Interviewer: How does an antibody grip a surface where greasy side chains lie among charged ones, and burying the first kind risks stranding the second without water or a partner? That is the problem on EGO2, a protein from Saccharomyces cerevisiae.

The target sequence is: MEAEKQSDIKGTIAFDTHGNVIESTGVGSQRIEDIGDLSKVTLDAEGFAQVQGDSLLVHLYKRNDITLAVYTSAQ

The starting antibody Fv is: VH: EVQLVQSGAEVKKPGSSVKVSCKASGYTFSGSLISWVRQAPGQGLEWMGEIIIVKEIRYYAQKFQGRVTITADESTSTAYMELSSLRSEDTAVYYCARQSLRDDEPFDYWGQGTLVTVSS VL: NFMLTQPHSVSESPGKTVTISCTRSSGNVRKVYRQWYQQRPGSAPTTVIYRNDERPSGVPDRFSGSIDSSSNSASLTISGLKTEDEADYYCQSWNVSYLEDVFGGGTKLTVL

Co-folded model of the target and the binder:
């Protein structure tokens, strides 16, 4: 899978400004409940944040009023 | 004024590689992403990939995965796209395009285009 | 994965109104913004609509965008057509599932 080779991506969730799921892939599809917490995370001036979990690192990226959560291995 | 200035036209043989540069000026380079979009003669626009400069995050279209490499040099405010294993169907004008990370307007500035011709 | 389908060409007379459609192939209703780009011969594209219906500074208000979420499609409408509007027009959207930007096939607008 192209995404896995680029950044060790385990899954994604894309959600809108109201918290509605646009799409999800991989482990993201089992973690939809994370949206409640992820939507409250403060993004930096470039529209990014990182959230460290126990086994996963979540990269947040906002583009065109869609927030993409990209789940990768914890470092 | 925001400008994206690309390297000059190239003629390449099948099986070789090409590296196109895109030098940005007039804004904070790290505050953007740079996308690469190509257009074969008489055809439409085709997205190849992008780099999010400040994070060095790269995404590639599945069609080009394994053949395209997109990089950036913050010290020179220049993005690069390298396409390997060239074929005649890679003949196209290659554009770089900016999206500001703070604005919602994607591809708000485009380079002038770089013609790459692949022929034997 | 999805495609954005546009008519290959449209034509209309100066002063009239034209509408260019952009239909997502999957049929799933997904609210992802549509952008529209104008490309004159020999030039790089420029934005005429973003976020479905927003105009960049300098784009006349006779350019408008709309969305039909039930069919997951978008339209670019150009009223009061001028000969200078003759160009190729591309819709674009983000495919969040594959982290790709997708362009429609383009529409050649002829102003006769």
């Amino acid at each position: 899978m192209e995404a896995e080779k680029q950044s060790d991506i385990k899954g994604t969730i894309a959600f809108d400004t109201h918290g509605n799921v646009i799409e999800s892939t991989g482990v993201g599809s089992q973690r939809i409940e994370d949206i409640g917490d992820l939507s409250k995370v403060t993004l930096d001036a470039e529209g990014f944040a990182q959230v460290q979990g126990d086994s996963l690192l979540v990269h947040l990226y906002k583009r065109n009023d869609i927030t993409l959560a990209v789940y990768t291995s914890a470092q | 004024e925001v400008q994206l200035v690309q390297s000059g036209a190239e003629v390449k043989k099948p099986g070789s590689s090409v590296k196109v540069s895109c030098k940005a000026s007039g804004y904070t380079f790290s505050g953007s992403l740079i996308s690469w979009v190509r257009q074969a003669p008489g055809q439409g626009l085709e997205w190849m990939g992008e780099i999010i400069i400040v994070k060095e995050i790269r995404y590639y279209a599945q069609k080009f995965q394994g053949r395209v490499t997109i990089t950036a040099d913050e010290s020179t405010s220049t993005a690069y796209m390298e396409l390997s294993s060239l074929r005649s169907e890679d003949t196209a004008v290659y554009y770089c395009a900016r999206q500001s990370l703070r604005d919602d307007e994607p591809f708000d500035y485009w380079g002038q285009g770089t013609l790459v011709t692949v022929s034997s | 994965n999805f495609m954005l389908t546009q008519p290959h060409s449209v034509s209309e007379s100066p002063g009239k109104t034209v509408t260019i459609s952009c239909t997502r192939s999957s049929g799933n209703v997904r609210k992802v913004y549509r952008q529209w780009y104008q490309q004159r011969p020999g030039s790089a594209p420029t934005t005429v609509i973003y976020r479905n219906d927003e105009r960049p500074s300098g784009v006349p208000d006779r350019f408008s965008g709309s969305i039909d979420s039930s069919s997951n499609s978008a339209s670019l409408t150009i009223s009061g057509l001028k000969t200078e509007d003759e160009a190729d027009y591309y819709c674009q959207s983000w495919n969040v599932s594959y982290l790709e930007d997708v362009f429609g096939g383009g529409t050649k607008l002829t102003v006769l």

Designer: Every structure and outcome here comes from computational prediction, not from experiment. HC and LC mark the binder's heavy and light chains, each numbered sequentially, and residues without either label are the target's. Each trial mutates the best design so far, called the reference, and is compared with it.

Interviewer: What comes of HC I52V, HC R58T and LC D101T?

Designer: The design comes out behind in the prediction. These mutations trim CDR-H2 and remove a charge each from it and CDR-L3. Neither this variant nor the start is placed reliably on the target, so contacts cannot explain the loss.

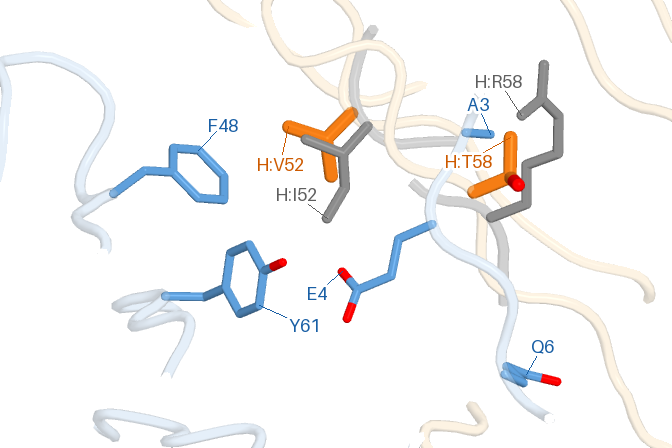
HC R58T and HC I52V with target Q6, F48 and Y61; old side chains are gray, new ones orange and target residues blue. Dashes in these pictures mark polar contacts in a single prediction; only those that persist from model to model count as bonds in the text.

Interviewer: And HC L33H, HC E50Y and LC W94Q?

Designer: Predicted binding is reduced. Hydrophobic side chains in CDR-H1 and CDR-L3 turn polar, and a CDR-H2 acid becomes aromatic. The docking remains too uncertain to say why this hurts.

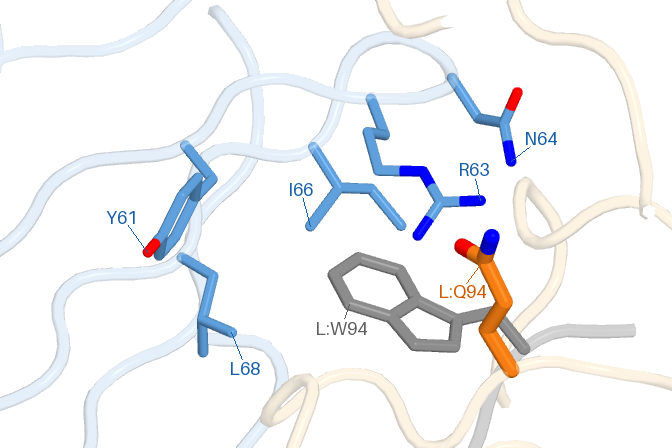
LC W94Q with target R63, N64 and I66.

Interviewer: What about HC K55F with LC V32T?

Designer: That comes out far ahead in the prediction and becomes the reference, now with a well-defined binding mode. HC F55, in CDR-H2, lies against target F48, Q50, H59 and L60, while LC T32, in CDR-L1, meets N64. A ring plausibly suits those partly aromatic strands better than a charged lysine, though neither mutation is tested alone.

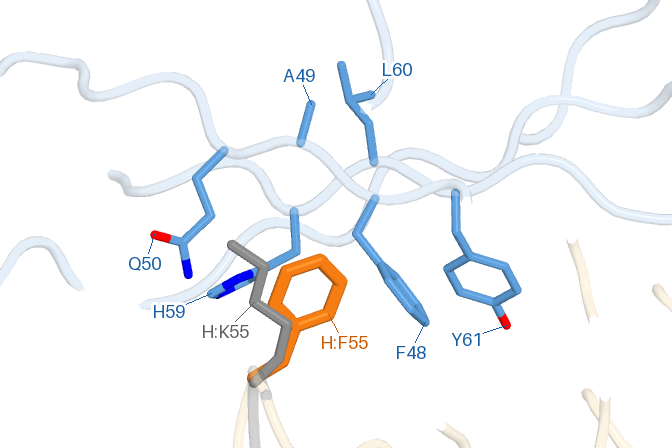
HC K55F with target F48, Q50, H59 and L60, the old binder overlaid on the new pose.

Interviewer: How do HC R58T and HC Q99E fare?

Designer: They give a weaker predicted binder. In CDR-H3, HC E99 turns a glancing contact with R63 into a salt bridge. However, HC position 58 loses its backbone hydrogen bond to S7, and LC R51 its bridge to D65, which may outweigh the gain.

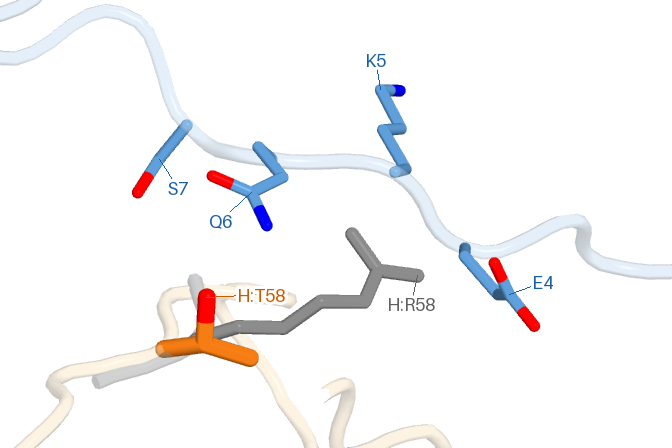
HC R58T with target K5, Q6 and S7.

Interviewer: Suppose HC Q99E comes with HC R102V and LC V29I?

Designer: Predicted binding is improved, and all three are kept. HC E99 both rests against R63 and pairs with its charge. HC V102 keeps the arginine's contact with E46 but not A45, and LC I29 makes no lasting contact. HC F55 also gains Y61, and LC V96 gains I66. Charge pairing and added packing may both contribute.

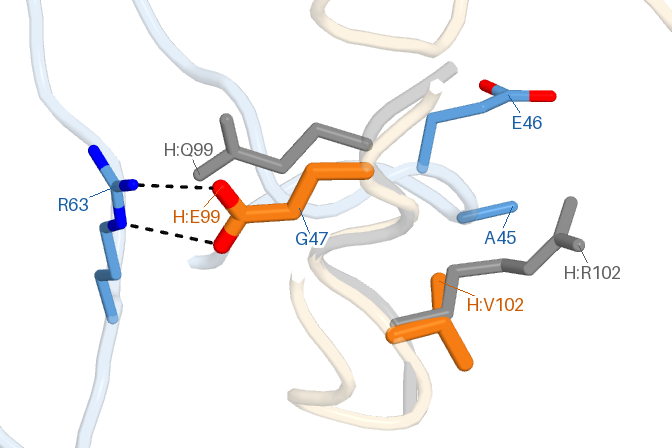
HC R102V and HC Q99E with target A45, E46 and R63.

Interviewer: What of HC T28R, HC I57L and HC P106G?

Designer: This is expected to be a stronger binder and becomes the reference. In CDR-H1, HC R28 forms a salt bridge with E46, where threonine had no stable partner. HC L57 keeps H59 and V70 and adds I9, perhaps because leucine branches farther from the backbone. HC G106, like the proline, stays off the target.

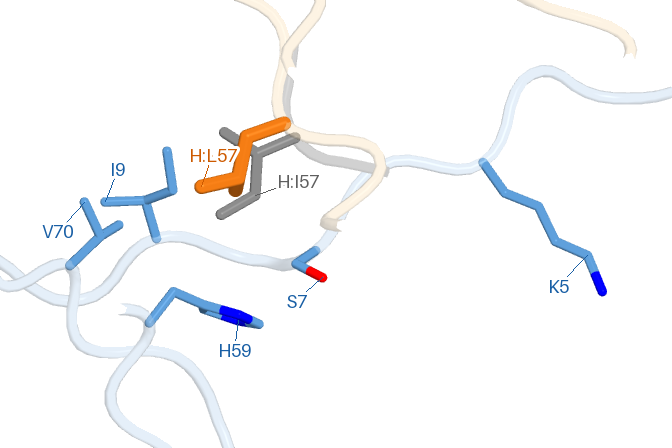
HC I57L with target I9, H59 and V70.

Interviewer: And HC D104I, LC T32M and LC Y33K?

Designer: They fall behind in the prediction. Isoleucine cannot make the hydrogen bonds that HC D104 offers N64. LC M32 leans more firmly on I66, and LC K33 swaps tyrosine's packing and hydrogen bond with D65 for a salt bridge, apparently without compensating.

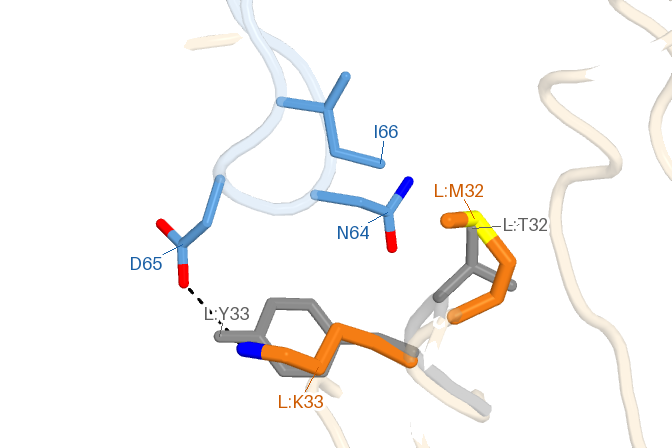
LC Y33K and LC T32M with target N64, D65 and I66.

Interviewer: What happens with HC R28N, HC L57I and HC E99D?

Designer: Predicted binding drops. The salt bridge to E46 becomes a hydrogen bond, HC I57 misses I9, and the shorter HC D99 pairs with R63 without nestling against it. Any of these losses could matter.

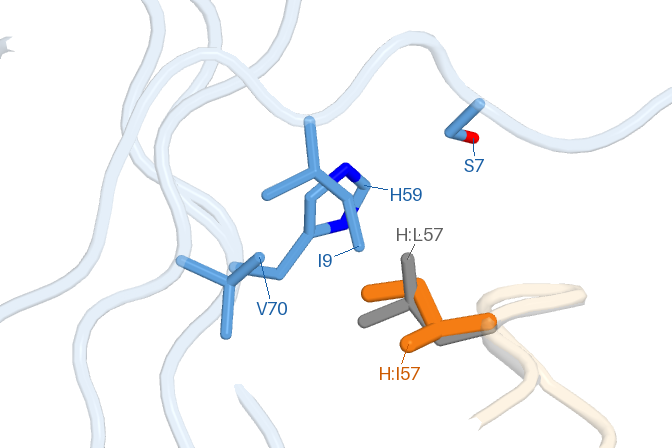
HC L57I with target I9, H59 and V70.

Interviewer: How about HC I52V, HC E56D and LC K31L?

Designer: The trio comes out slightly ahead in the prediction and is carried forward. HC V52 retains F48 and Y61, and HC D56 stays peripheral, grazing S7. LC L31 still sits against I22 but gives up lysine's salt bridge to E23. Leucine may suit that greasy neighbour, but the contacts do not clearly explain the gain.

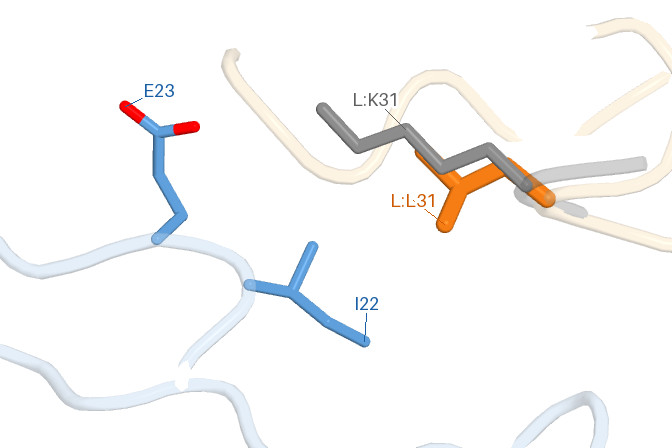
LC K31L with target I22 and E23.

Interviewer: And HC E99D with LC T32G?

Designer: Predicted binding is essentially unchanged, so the reference stands. HC D99 loses packing on R63 but keeps the salt bridge, while LC G32 only skims N64 and I66. Either acid seems tolerable, although new HC contacts with E2 and Q6 could mask a cost.

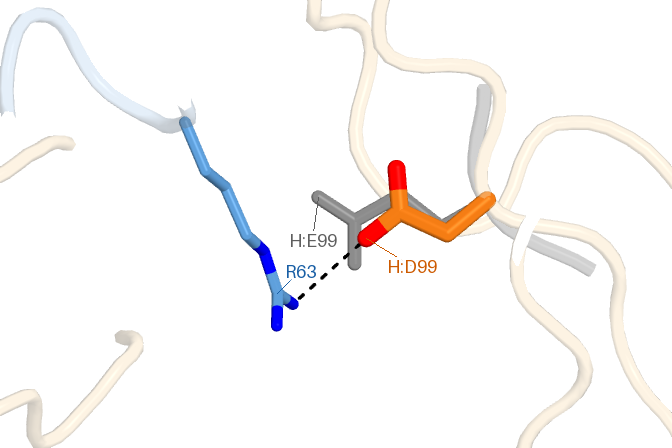
HC E99D with target R63.

Interviewer: What do HC F107D and LC D101E do?

Designer: The expected result is a weaker binder. LC E101 preserves the bridge to R63, while HC D107 loses phenylalanine's faint contact there. HC D104 and LC T32 both let go of N64. A charge replacing a ring at the base of CDR-H3 may unsettle the loop.

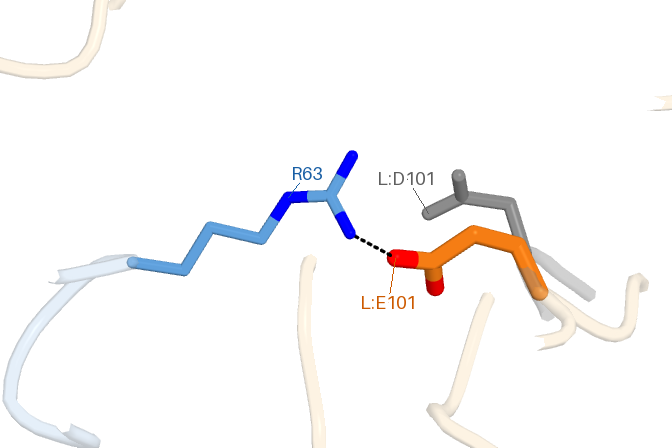
LC D101E with target R63.

Interviewer: Take HC R28N and HC L57I with LC N28S.

Designer: That comes out behind in the prediction. Again the E46 salt bridge becomes a hydrogen bond and the I9 contact disappears, and HC D104 also releases N64. LC position 28 has no stable contact either way, so suspicion falls on the HC pair.

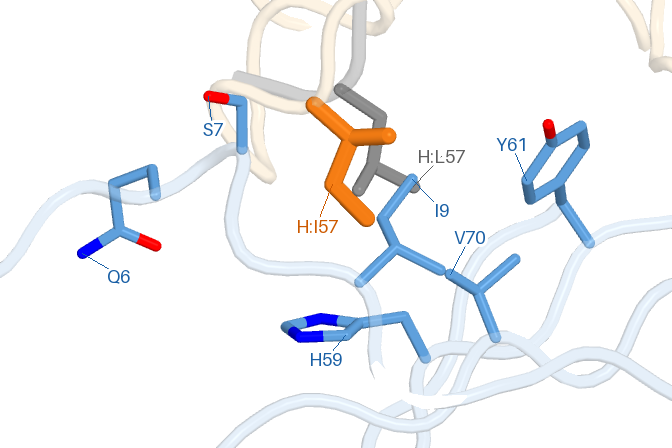
HC L57I with target I9, H59, Y61 and V70.

Interviewer: What about HC V52E, HC D56Q and HC V102L?

Designer: Predicted binding is sharply reduced. HC E52 keeps F48 but loses Y61, HC Q56 leaves S7, and HC L102 still meets E46. Neighbouring HC F55 and HC L57 lose Y61 and I9 respectively. A likely cost is stripping water from an acid beside aromatic rings.

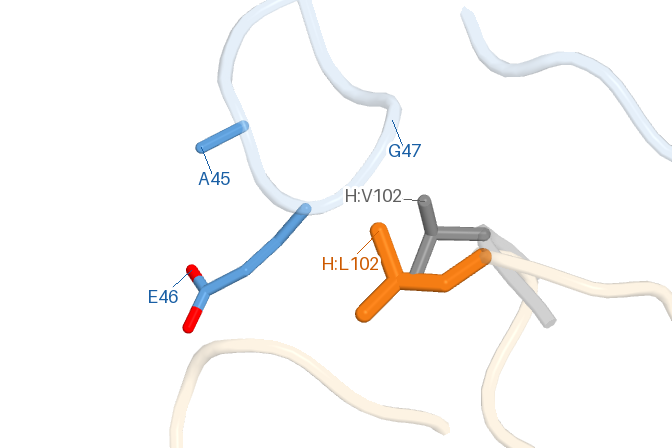
HC V102L with target A45, E46 and G47.

Interviewer: And HC F55L, HC L57W and LC Q92Y?

Designer: They land far behind in the prediction. HC L55 loses Q50. HC W57 keeps I9 and V70 and reaches Q6, T12 and Y61, but abandons H59. LC Y92 gains a hydrogen bond to R63, yet HC L33 and HC V52 come off F48. The bulky tryptophan may pry the central packing apart.

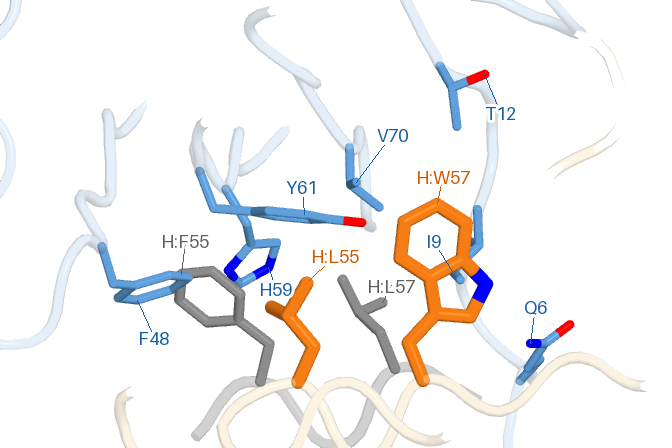
HC F55L and HC L57W with target I9, F48, H59 and Y61.

Interviewer: How do HC V52F, HC D56N and HC D104L turn out?

Designer: This is expected to be a much weaker binder, with no trustworthy placement left to inspect. Phenylalanine might overcrowd valine's spot against F48 and Y61, and leucine's side chain cannot hydrogen-bond to N64. HC D56 had only a marginal contact to lose.

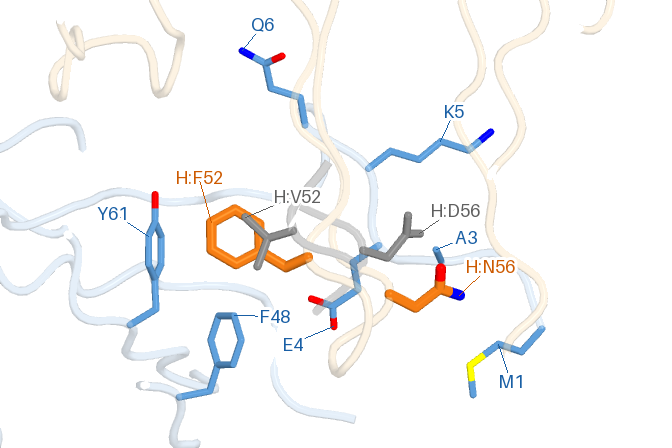
HC V52F and HC D56N with target K5, Q6, F48 and Y61.

Interviewer: What follows from HC L57I, HC R58T and HC F107L?

Designer: Predicted binding is reduced. HC I57 again misses I9, HC T58 grazes only Q6, and HC L107 drifts from R63, as does the packing from HC E99 and HC L101. Each return to isoleucine accompanies a loss, which hints at a preference for leucine without isolating it.

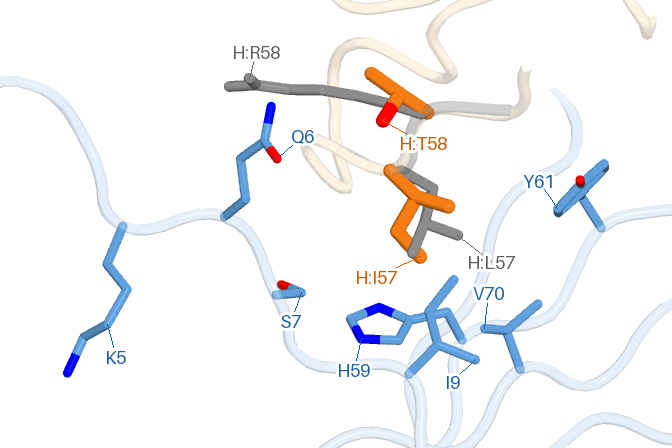
HC L57I and HC R58T with target Q6, I9, H59 and V70.

Interviewer: And HC V102Y, LC T32S and LC S97K?

Designer: They are about level with the reference in the prediction and are not kept. HC Y102 meets E46 as valine does, and LC S32 slips off N64. LC K97 trades a hydrogen bond to E23 for packing against E2 and E23. New HC backbone bonds to E4 and Q6 may offset the losses.

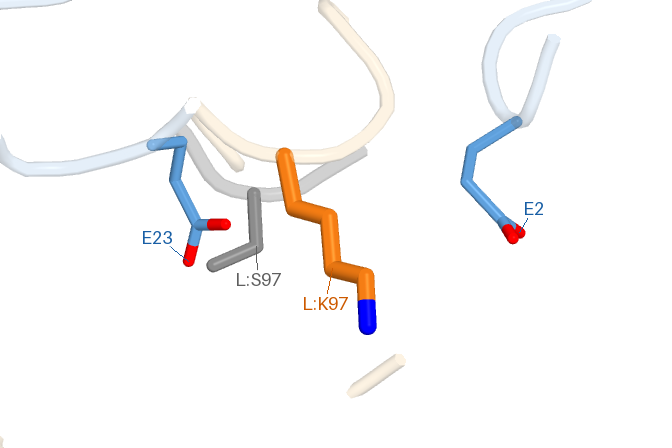
LC S97K with target E2 and E23.

Interviewer: What about HC D56N with LC D101Q?

Designer: Predicted binding hardly moves, and the reference stays. LC Q101 forfeits the salt bridge to R63, while HC N56 gains a backbone hydrogen bond to K5. Either that bridge is dispensable or new contacts with K5 make up for it.

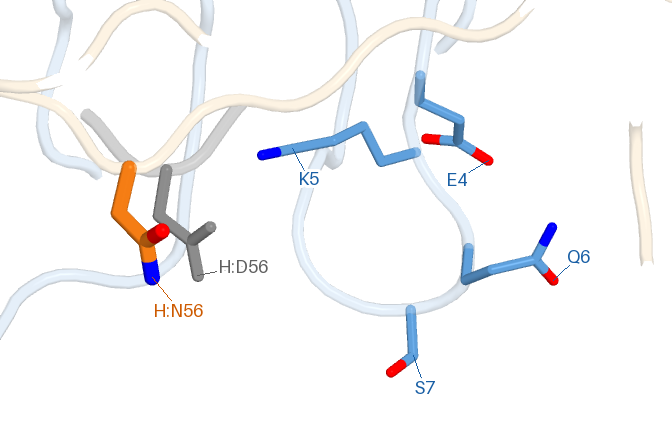
HC D56N with target K5, Q6 and S7.

Interviewer: And HC S32A with HC F107L?

Designer: Predicted binding is about the same, so neither is adopted. HC position 32 has no stable contact before or after, and HC L107 loses a light touch on R63. Leucine may preserve the hydrophobic character that aspartate lacks. HC D104 loses its bonds to N64 here too, so that loss alone need not be costly.

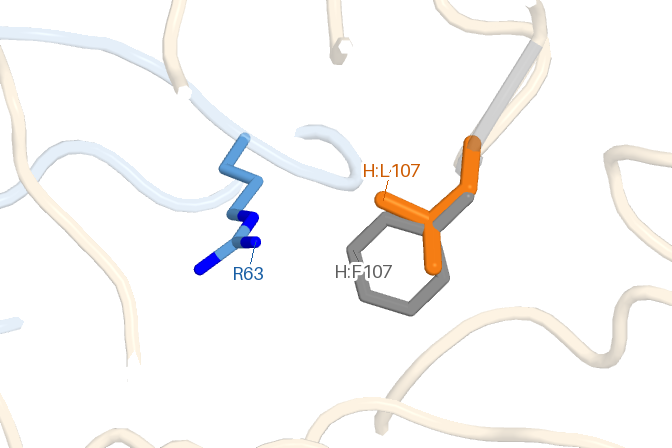
HC F107L with target R63.

Interviewer: Which design is best overall?

Designer: The one carrying HC T28R, HC I52V, HC K55F, HC E56D, HC I57L, HC Q99E, HC R102V and HC P106G, with LC V29I, LC K31L and LC V32T. It comes out far ahead of the start in the prediction, with a confidently modelled interface.

Its sequence is: VH: EVQLVQSGAEVKKPGSSVKVSCKASGYRFSGSLISWVRQAPGQGLEWMGEIVIVFDLRYYAQKFQGRVTITADESTSTAYMELSSLRSEDTAVYYCARESLVDDEGFDYWGQGTLVTVSS VL: NFMLTQPHSVSESPGKTVTISCTRSSGNIRLTYRQWYQQRPGSAPTTVIYRNDERPSGVPDRFSGSIDSSSNSASLTISGLKTEDEADYYCQSWNVSYLEDVFGGGTKLTVL

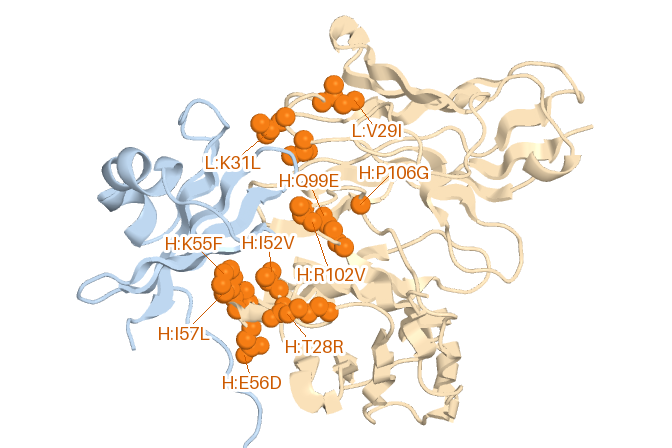
The final complex, with the target pale blue, the binder pale orange and side chains that differ from the start as orange spheres.

Interviewer: So what does this target want from a binder?

Designer: The predictions favor well-fitted hydrophobic cover for its strands. That means phenylalanine at HC 55 over F48, Q50, H59 and Y61, valine or isoleucine at HC 52, and leucine at HC 57 reaching I9 and V70. HC L33, HC V54 and HC L101 complete the packing around F48.

Around that core they favor complementary polar groups: an acid at HC 99 for R63, arginine at HC 28 for E46, and LC R51 for D65. HC D104 and LC Y33 hydrogen-bond to N64, while LC W94 lies across R63, N64 and I66. HC positions 56 and 102 appear more forgiving.

They disfavor designs with a charge or a large ring at HC 52, isoleucine or tryptophan at HC 57, a greasy residue at HC 104 or an acid at HC 107. Because the mutations come in groups, each of these preferences is an inference.